Client: The target is dihydroneopterin aldolase from Sutterellaceae: MTLEELQLSCRRIYIEDLRLLARLGIYPHEIAAAQEILISASVWVDKKPLGEDIENTVSYATLAEIARRIVRSHHFLVETVVEEMIREIRVLPGVRAGRVDCRKTHAVTGADASGVEEFFLNEQ

The starting design is a 64-residue minibinder: GEMTPEEQRELELYVKIVEAVAEKGIDYAEFLRIYREVREANGDSYETKAADEEDLLAALEAAQ

Predicted complex (target, then binder):
């Protein structure tokens, strides 16, 4: 499924640049102070009339709740934050595809941000 | 909010791992090699995160 096909057949539900504090890394200075990270997540879900099935409706609040819970634990790599998020969001009701981006704002001198972005496609 | 006992144990392991990295002088590239080897040996399941971290600590402490 192409991006154009997703845009025509799916509704995108997302959060952008959710600011969180995380214990992230392998060096003592990285655990001595929590690091600022920005999490963005998107899911593409089948188009349905709003309110048709509230119990199975994915919301952007769901994405934020997942992100906050995952980041509460420590992580050695930015990649594992992204992997854990994808594992949880890809099984949400009606999700055809998704994207997770996790960025560190202070990791590389001179860069505004650096991080990991991953897309996934579910089979339907 | 308050940490569960499981979260507290995970944090304690995390601190021990970071301390072992510092004491052994293990650089980032060597850490990644060891970490990937431990993950591969234990499969790709994050349901056993604490077990993977105990194996990781042991591997780091054995490194030269």

What is the site like?

Consultant: The binder's three helices face two target loops. One presents Ile26 and Tyr27, followed by Pro28 and Ile31; the other runs from Ser73 to Leu77 and includes Phe76. Beside these largely hydrophobic surfaces, a target helix carries Glu79, Thr80, Glu83, Glu84 and Arg87. All structures and binding outcomes here are computed predictions, with nothing measured. Each round mutates the parent sequence, the best design so far, and is compared with it.

Client: What does p.Lys49Tyr do in helix 3?

Consultant: Predicted binding is essentially unchanged, so the parent stays. The lysine's hydrogen bond to the backbone of target His74 gives way to ring contact with target Thr80, perhaps an even trade.

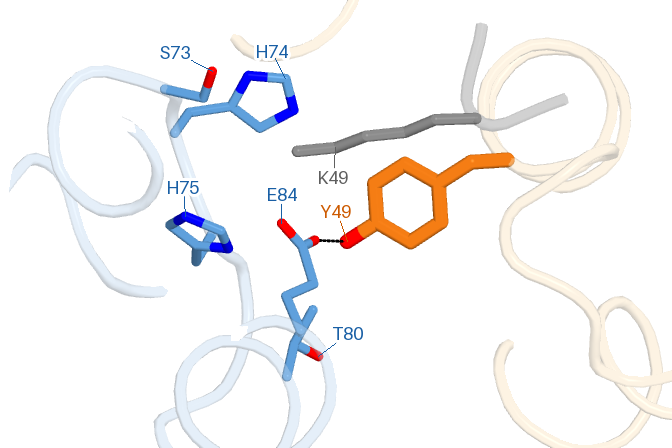
The p.Lys49Tyr mutation near target His74 and Thr80, with the old side chain gray, the new one orange and target residues blue. Here and below, any dashes link polar atoms that lie close in one sampled model; the discussion ignores those that don't recur across predictions.

Client: And p.Tyr28Glu + p.Arg39Asn, in helix 2?

Consultant: The pair ranks worse and is dropped. In the parent, Tyr28 lies against target Ile26 and Leu77, and Arg39 forms a salt bridge with target Glu83. The variant cannot be placed reliably, and neither mutation can be blamed individually.

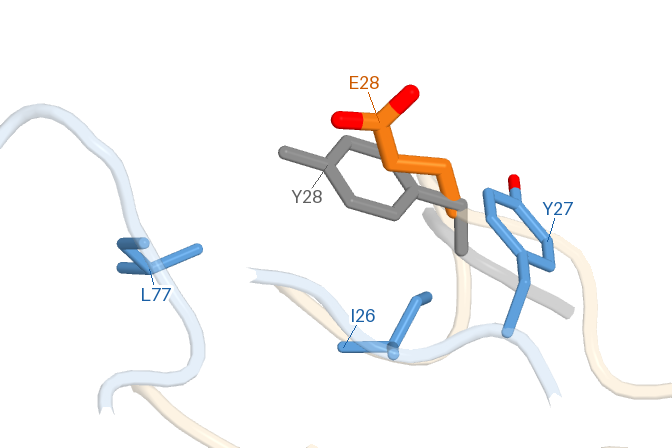
The p.Tyr28Glu mutation with target Ile26, Tyr27 and Leu77.

Client: What about p.Tyr28Glu + p.Asp52Gln?

Consultant: Predicted binding is greatly improved, making this the parent sequence. Glu28 keeps the tyrosine's contacts with target Ile26 and Leu77 and adds packing and a backbone hydrogen bond with target Tyr27, despite the like charge of target Glu30 nearby. Binder Val21 also reaches target Ile26 and Tyr27. Position 52, in helix 3, has no steady contact before or after. A closer fit to the loop may help, but the credit belongs to the pair.

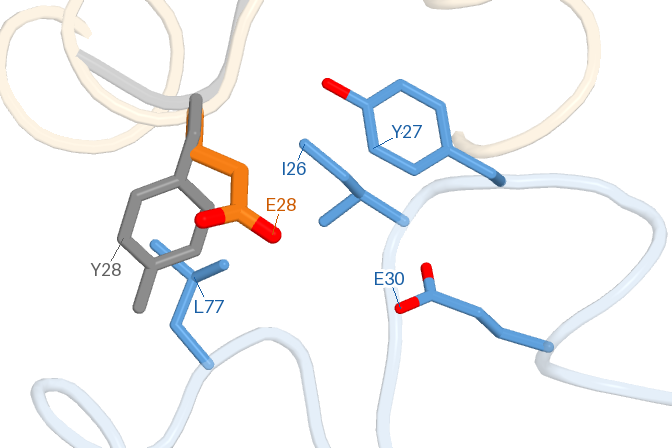
The p.Tyr28Glu mutation near target Ile26, Tyr27, Glu30 and Leu77, with the old binder laid onto the new pose.

Client: How does p.Ile17Lys fare in helix 1?

Consultant: It is predicted to be severely damaging and is discarded. Ile17 rests against target Phe76, and the lysine variant has no dependable pose. Burying a charge beside that ring is probably costly.

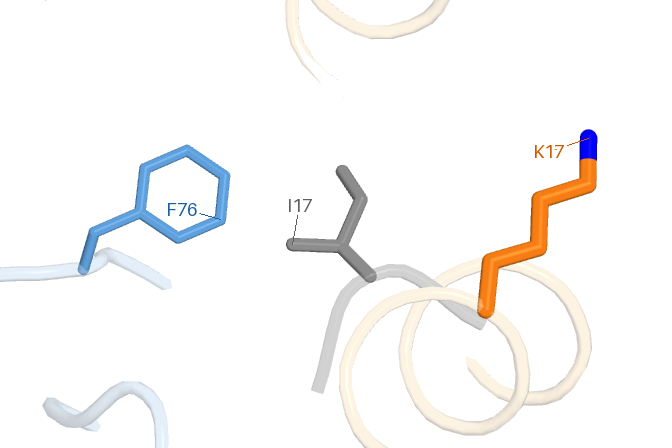
The p.Ile17Lys mutation beside target Phe76, with the variant laid onto the earlier pose.

Client: What happens with p.Leu11Tyr + p.Lys49Tyr?

Consultant: They are predicted to be tolerated, with no real gain, so neither is kept. Tyr11, in helix 1, retains the leucine's contact with target His74 and adds target Ile31. Tyr49 preserves the lysine's contacts with target Ser73 and His74 and hydrogen-bonds to target His75. Binder Tyr35 leaves target Phe76, but the contacts do not clearly explain the tie.

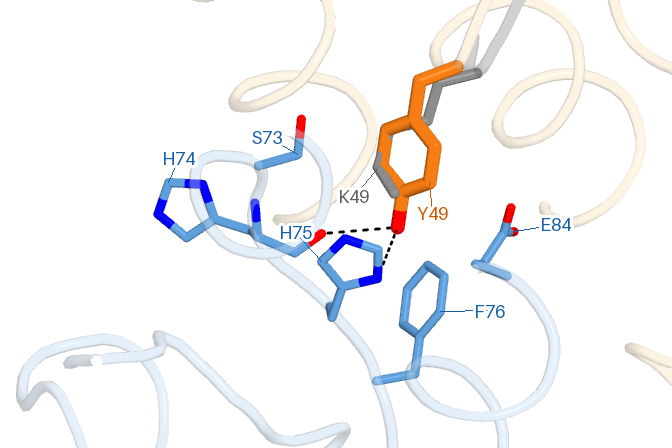
The p.Lys49Tyr mutation with target Ser73, His74 and His75.

Client: And p.Arg39Asn + p.Lys49Tyr?

Consultant: Predicted binding is reduced, and the parent stands. Asn39 still touches target Arg87, without the arginine's like charge. Tyr49 bonds to target His75 but loses the backbone bond to target His74, while binder Phe31 leaves target Leu77. Those losses may outweigh the charge relief.

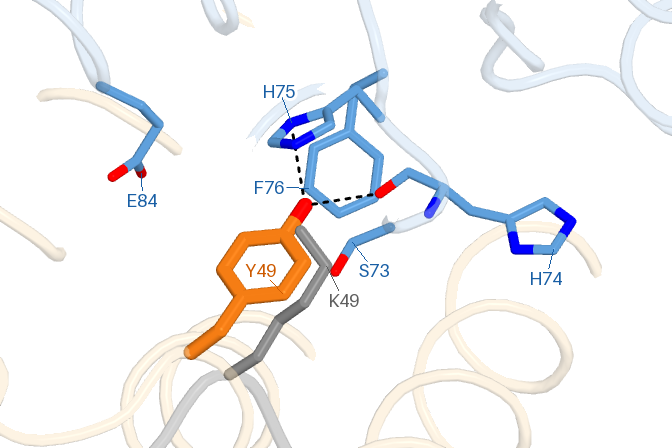
The p.Lys49Tyr mutation beside target Ser73, His74, His75 and Glu84.

Client: What does p.Val21Ile do in helix 1?

Consultant: It ranks far worse and is rejected. Valine touches target Ile26 and Tyr27, whereas isoleucine retains only Ile26. Binder Glu28 also loses packing with target Tyr27 and Leu77, suggesting that even one extra carbon disturbs the fit.

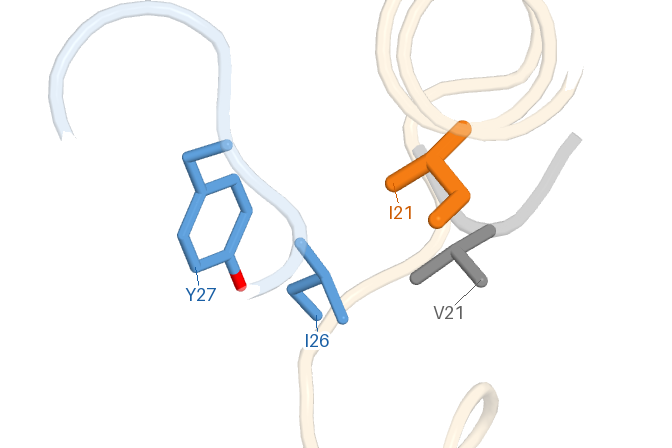
The p.Val21Ile mutation with target Ile26 and Tyr27.

Client: What about p.Tyr35Ala in helix 2?

Consultant: Predicted binding falls sharply, so Tyr35 stays. Its ring lies against target Phe76 and Thr80, and it hydrogen-bonds to target Arg87. Alanine has neither the reach nor a polar group, which plausibly explains why no reliable pose emerges.

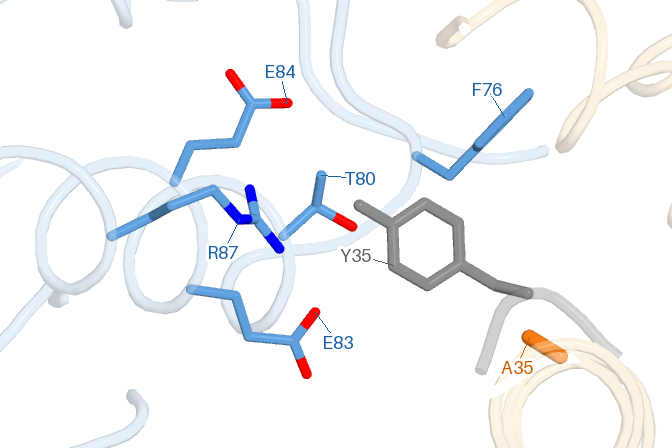
The p.Tyr35Ala mutation near target Phe76, Thr80 and Arg87.

Client: How does p.Tyr14Ile + p.Asp44Ile compare?

Consultant: It ranks far worse and is set aside. Tyr14, in helix 1, links both target loops, bonding to the backbones of Gly25 and His75 and touching Ile31, His74 and Phe76. Isoleucine keeps only Ile31 and His74. In a binder loop, Ile44 gives up the aspartate's salt bridge with target Arg87. The pose shifts, and either loss could contribute.

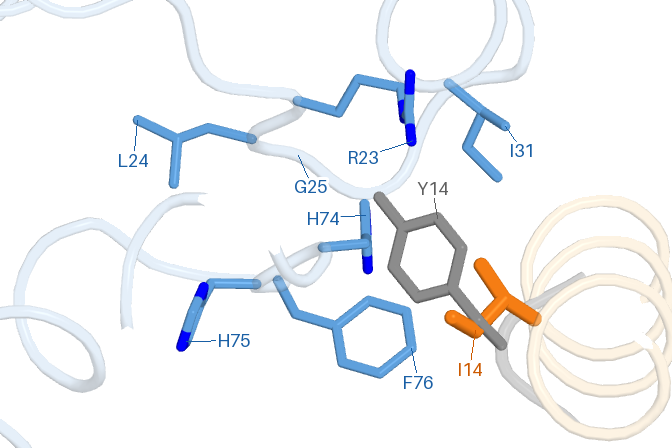
The p.Tyr14Ile mutation among target Gly25, Ile31, His74, His75 and Phe76.

Client: And p.Asp27Thr + p.Leu32Tyr + p.Tyr35Phe?

Consultant: Together they are predicted to be very damaging, and none is kept. In helix 2, Phe35 lacks the hydroxyl for bonding to target Arg87 and exchanges target Phe76 for Leu77. Tyr32 keeps target Leu77 but loses Glu79. Binder loop position 27 only grazes the target either way. The missing hydroxyl is a suspect, though it is not isolated.

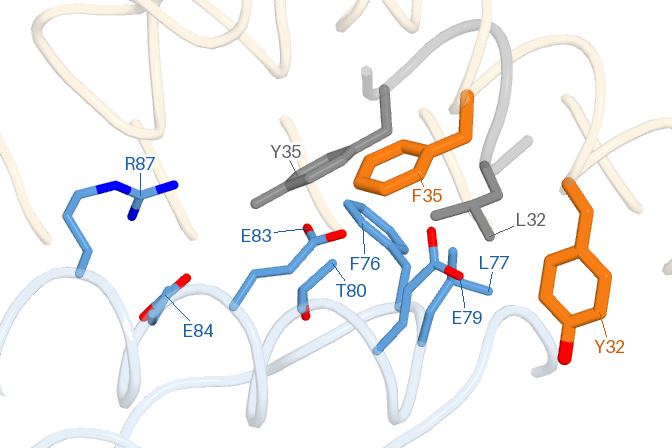
The p.Tyr35Phe and p.Leu32Tyr mutations near target Phe76, Leu77, Glu79 and Arg87.

Client: What happens with p.Tyr14Pro?

Consultant: Predicted binding is greatly reduced, so the tyrosine remains. Proline touches only target His74, the hydrogen bonds to both loops vanish, and the pose moves. Proline may also distort helix 1, but both replacements here lack the long, hydroxyl-tipped ring that spans the loops.

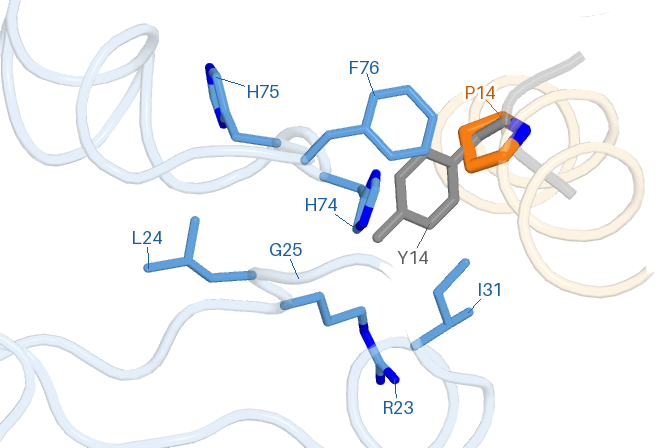
The p.Tyr14Pro mutation with target Gly25, Ile31, His74, His75 and Phe76.

Client: What about p.Tyr35His?

Consultant: It ranks far worse and is discarded, with no trustworthy pose. Histidine is aromatic and can hydrogen-bond, but may be too short and polar to cover target Phe76 and Thr80 while reaching Arg87.

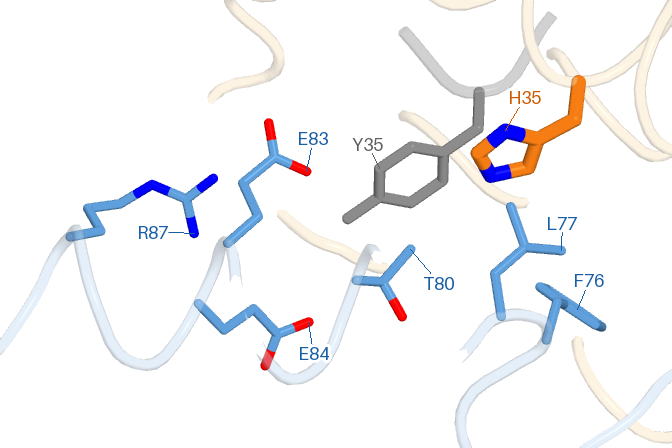
The p.Tyr35His mutation near target Phe76, Thr80 and Arg87.

Client: And p.Leu56Ser in helix 3?

Consultant: This is predicted to be strongly damaging, so Leu56 stays. The leucine sits against target Phe76, and the serine variant's placement is uncertain. A small polar side chain probably leaves that ring poorly covered and may loosen the binder's core.

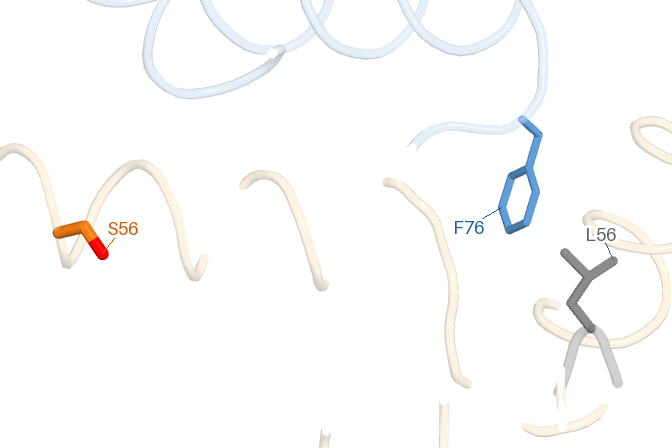
The p.Leu56Ser mutation beside target Phe76, with the variant laid onto the earlier pose.

Client: How do the binder loop mutations p.Ile26Leu + p.Asp27Glu + p.Asp44Ser fare?

Consultant: They rank far worse and are dropped. Binder positions 26 and 27 merely brush the target before and after, while Ser44 loses the salt bridge with target Arg87. Binder Val21 and Glu28 also lose packing with target Tyr27, so the cause may be partly indirect.

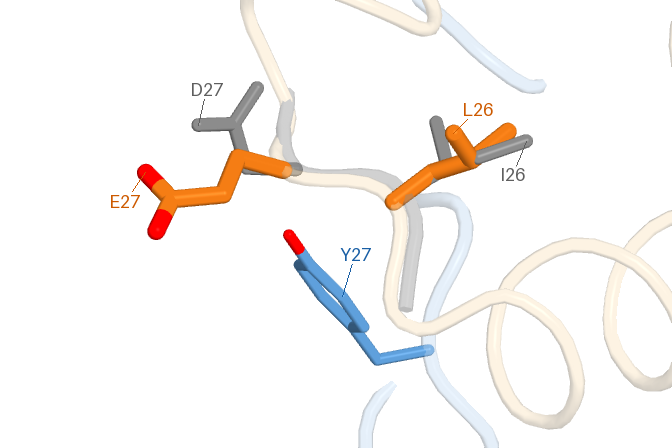
The p.Asp27Glu and p.Ile26Leu mutations near target Tyr27, with the old binder laid onto the new pose.

Client: What does p.Leu11Tyr + p.Lys49Tyr + p.Glu53Met do?

Consultant: Predicted binding is improved, and all three enter the parent sequence. The tyrosines again add target Ile31 and His75, with Tyr49 also reaching target Glu84. In helix 3, Met53 settles against target Phe76, which the glutamate only skimmed. Since the tyrosines alone tie with the same parent, methionine makes the difference in this combination, plausibly by giving the ring a nonpolar neighbor.

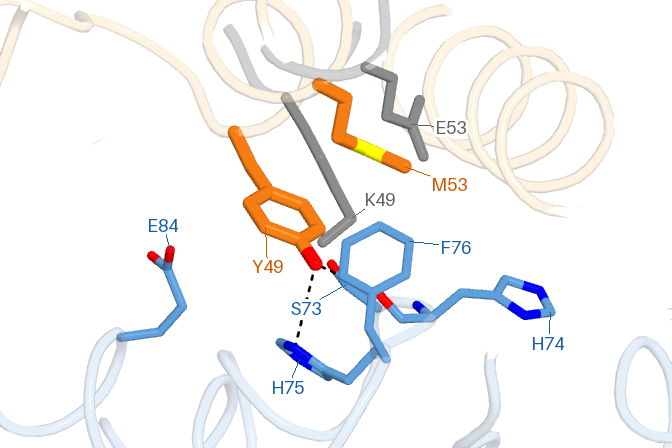
The p.Lys49Tyr and p.Glu53Met mutations with target His74, His75, Phe76 and Glu84.

Client: And p.Arg39Asn on that parent?

Consultant: It is predicted to be advantageous and is carried forward. Position 39 gives up a salt bridge with target Glu83 and touches target Arg87 instead, while binder Tyr35 regains its hydrogen bond to Arg87. A short neutral side chain may accommodate that arginine better. Both earlier pairs containing this mutation rank worse, so its value seems to depend on the surrounding sequence.

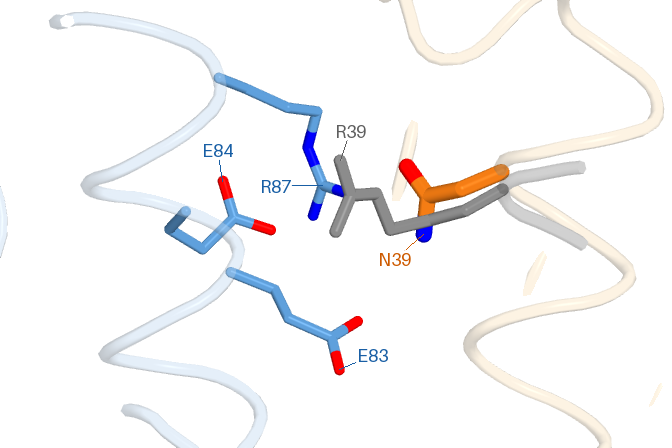
The p.Arg39Asn mutation near target Glu83, Glu84 and Arg87.

Client: What about p.Val18Ile + p.Phe31Asn?

Consultant: Predicted binding drops steeply, and the parent is retained. Val18, in helix 1, nestles among target Ile26, Tyr27, Pro28 and Ile31. Phe31, in helix 2, joins target Ile26 to Phe76 and Leu77. With no reliable variant pose, crowding at 18 and lost hydrophobic surface at 31 both remain possible causes.

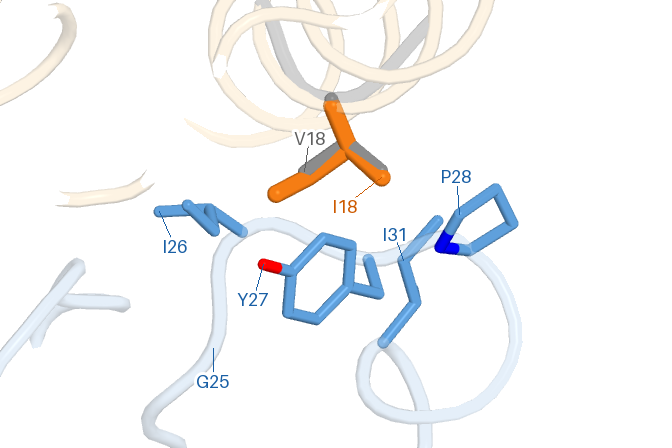
The p.Val18Ile mutation near target Ile26, Tyr27, Pro28 and Ile31, with the variant laid onto the earlier pose.

Client: How does p.Asp27Trp compare?

Consultant: It is predicted to be tolerated but brings no gain, and is not adopted. Like aspartate, tryptophan only grazes target Ile26 and Tyr27, so its large ring probably remains mostly outside the interface.

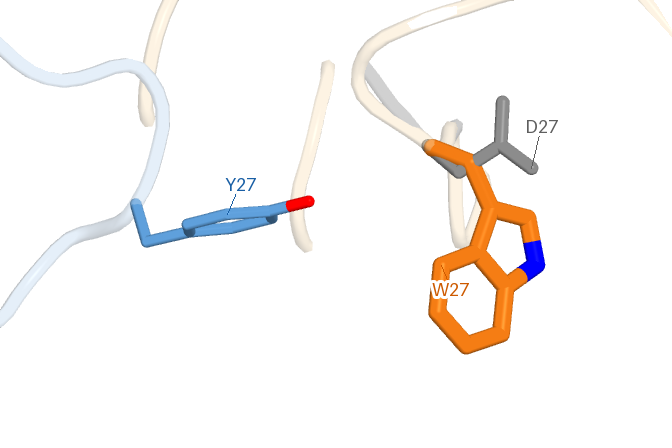
The p.Asp27Trp mutation near target Tyr27.

Client: And p.Tyr11Glu + p.Leu32Lys?

Consultant: The pair ranks far worse and is rejected. Glu11 forms a salt bridge with target Arg23 and a hydrogen bond to His74, but loses the tyrosine's packing with target Ile31 and His74. Lys32 keeps target Leu77 and forms a salt bridge with Glu79. Binder Val18, Ala22 and Glu28 lose contacts around the target's Ile26 loop, and the new charge pairs apparently cannot compensate.

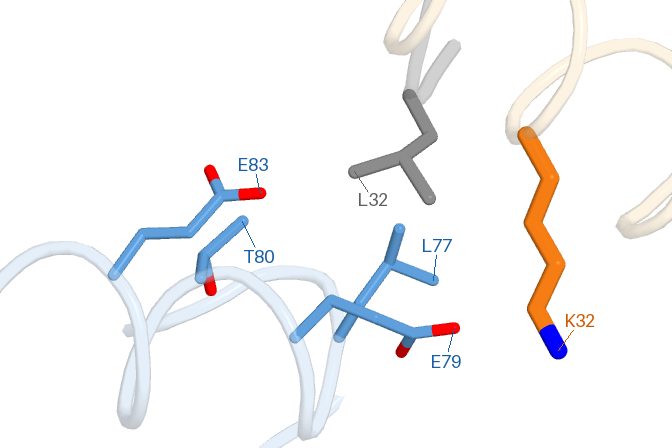
The p.Leu32Lys mutation with target Leu77 and Glu79.

Client: Which design is best overall?

Consultant: The one carrying p.Leu11Tyr + p.Tyr28Glu + p.Arg39Asn + p.Lys49Tyr + p.Asp52Gln + p.Glu53Met. It ranks far better than the start and has a confidently predicted interface.

Its sequence is: GEMTPEEQREYELYVKIVEAVAEKGIDEAEFLRIYREVNEANGDSYETYAAQMEDLLAALEAAQ

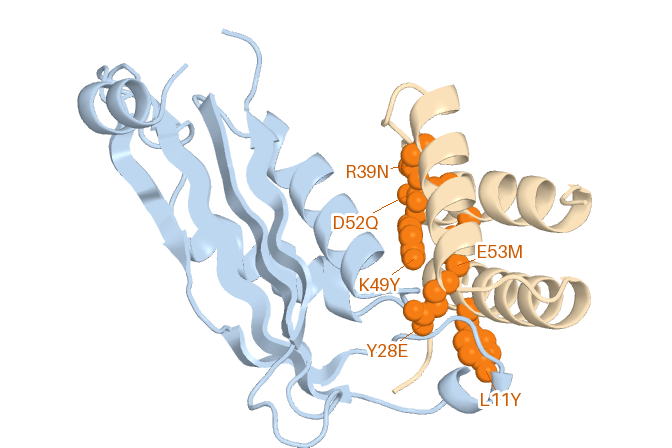
The final complex, with the target pale blue, the binder pale orange and side chains that differ from the start as orange spheres.

Client: What does this target want from a binder?

Consultant: The predictions favor a hydrophobic enclosure for target Phe76, supplied by binder Ile17, Phe31, Met53 and Leu56. They favor tyrosine at binder 14, linking the loops, and at 35, combining packing with hydrogen bonds to target Glu84 and Arg87. Compact valines at binder 18 and 21 suit the target's Ile26 loop, while Glu28 and Leu32 cover target Leu77. At the edges, binder Tyr11 and Tyr49 flank target His74 without a demonstrated benefit of their own, and neutral Asn39 suits target Arg87 in this background.

The predictions argue against charged or small polar replacements at binder 17 and 56, extra bulk at 21, replacing Tyr14 or Tyr35, and trading close packing for salt bridges.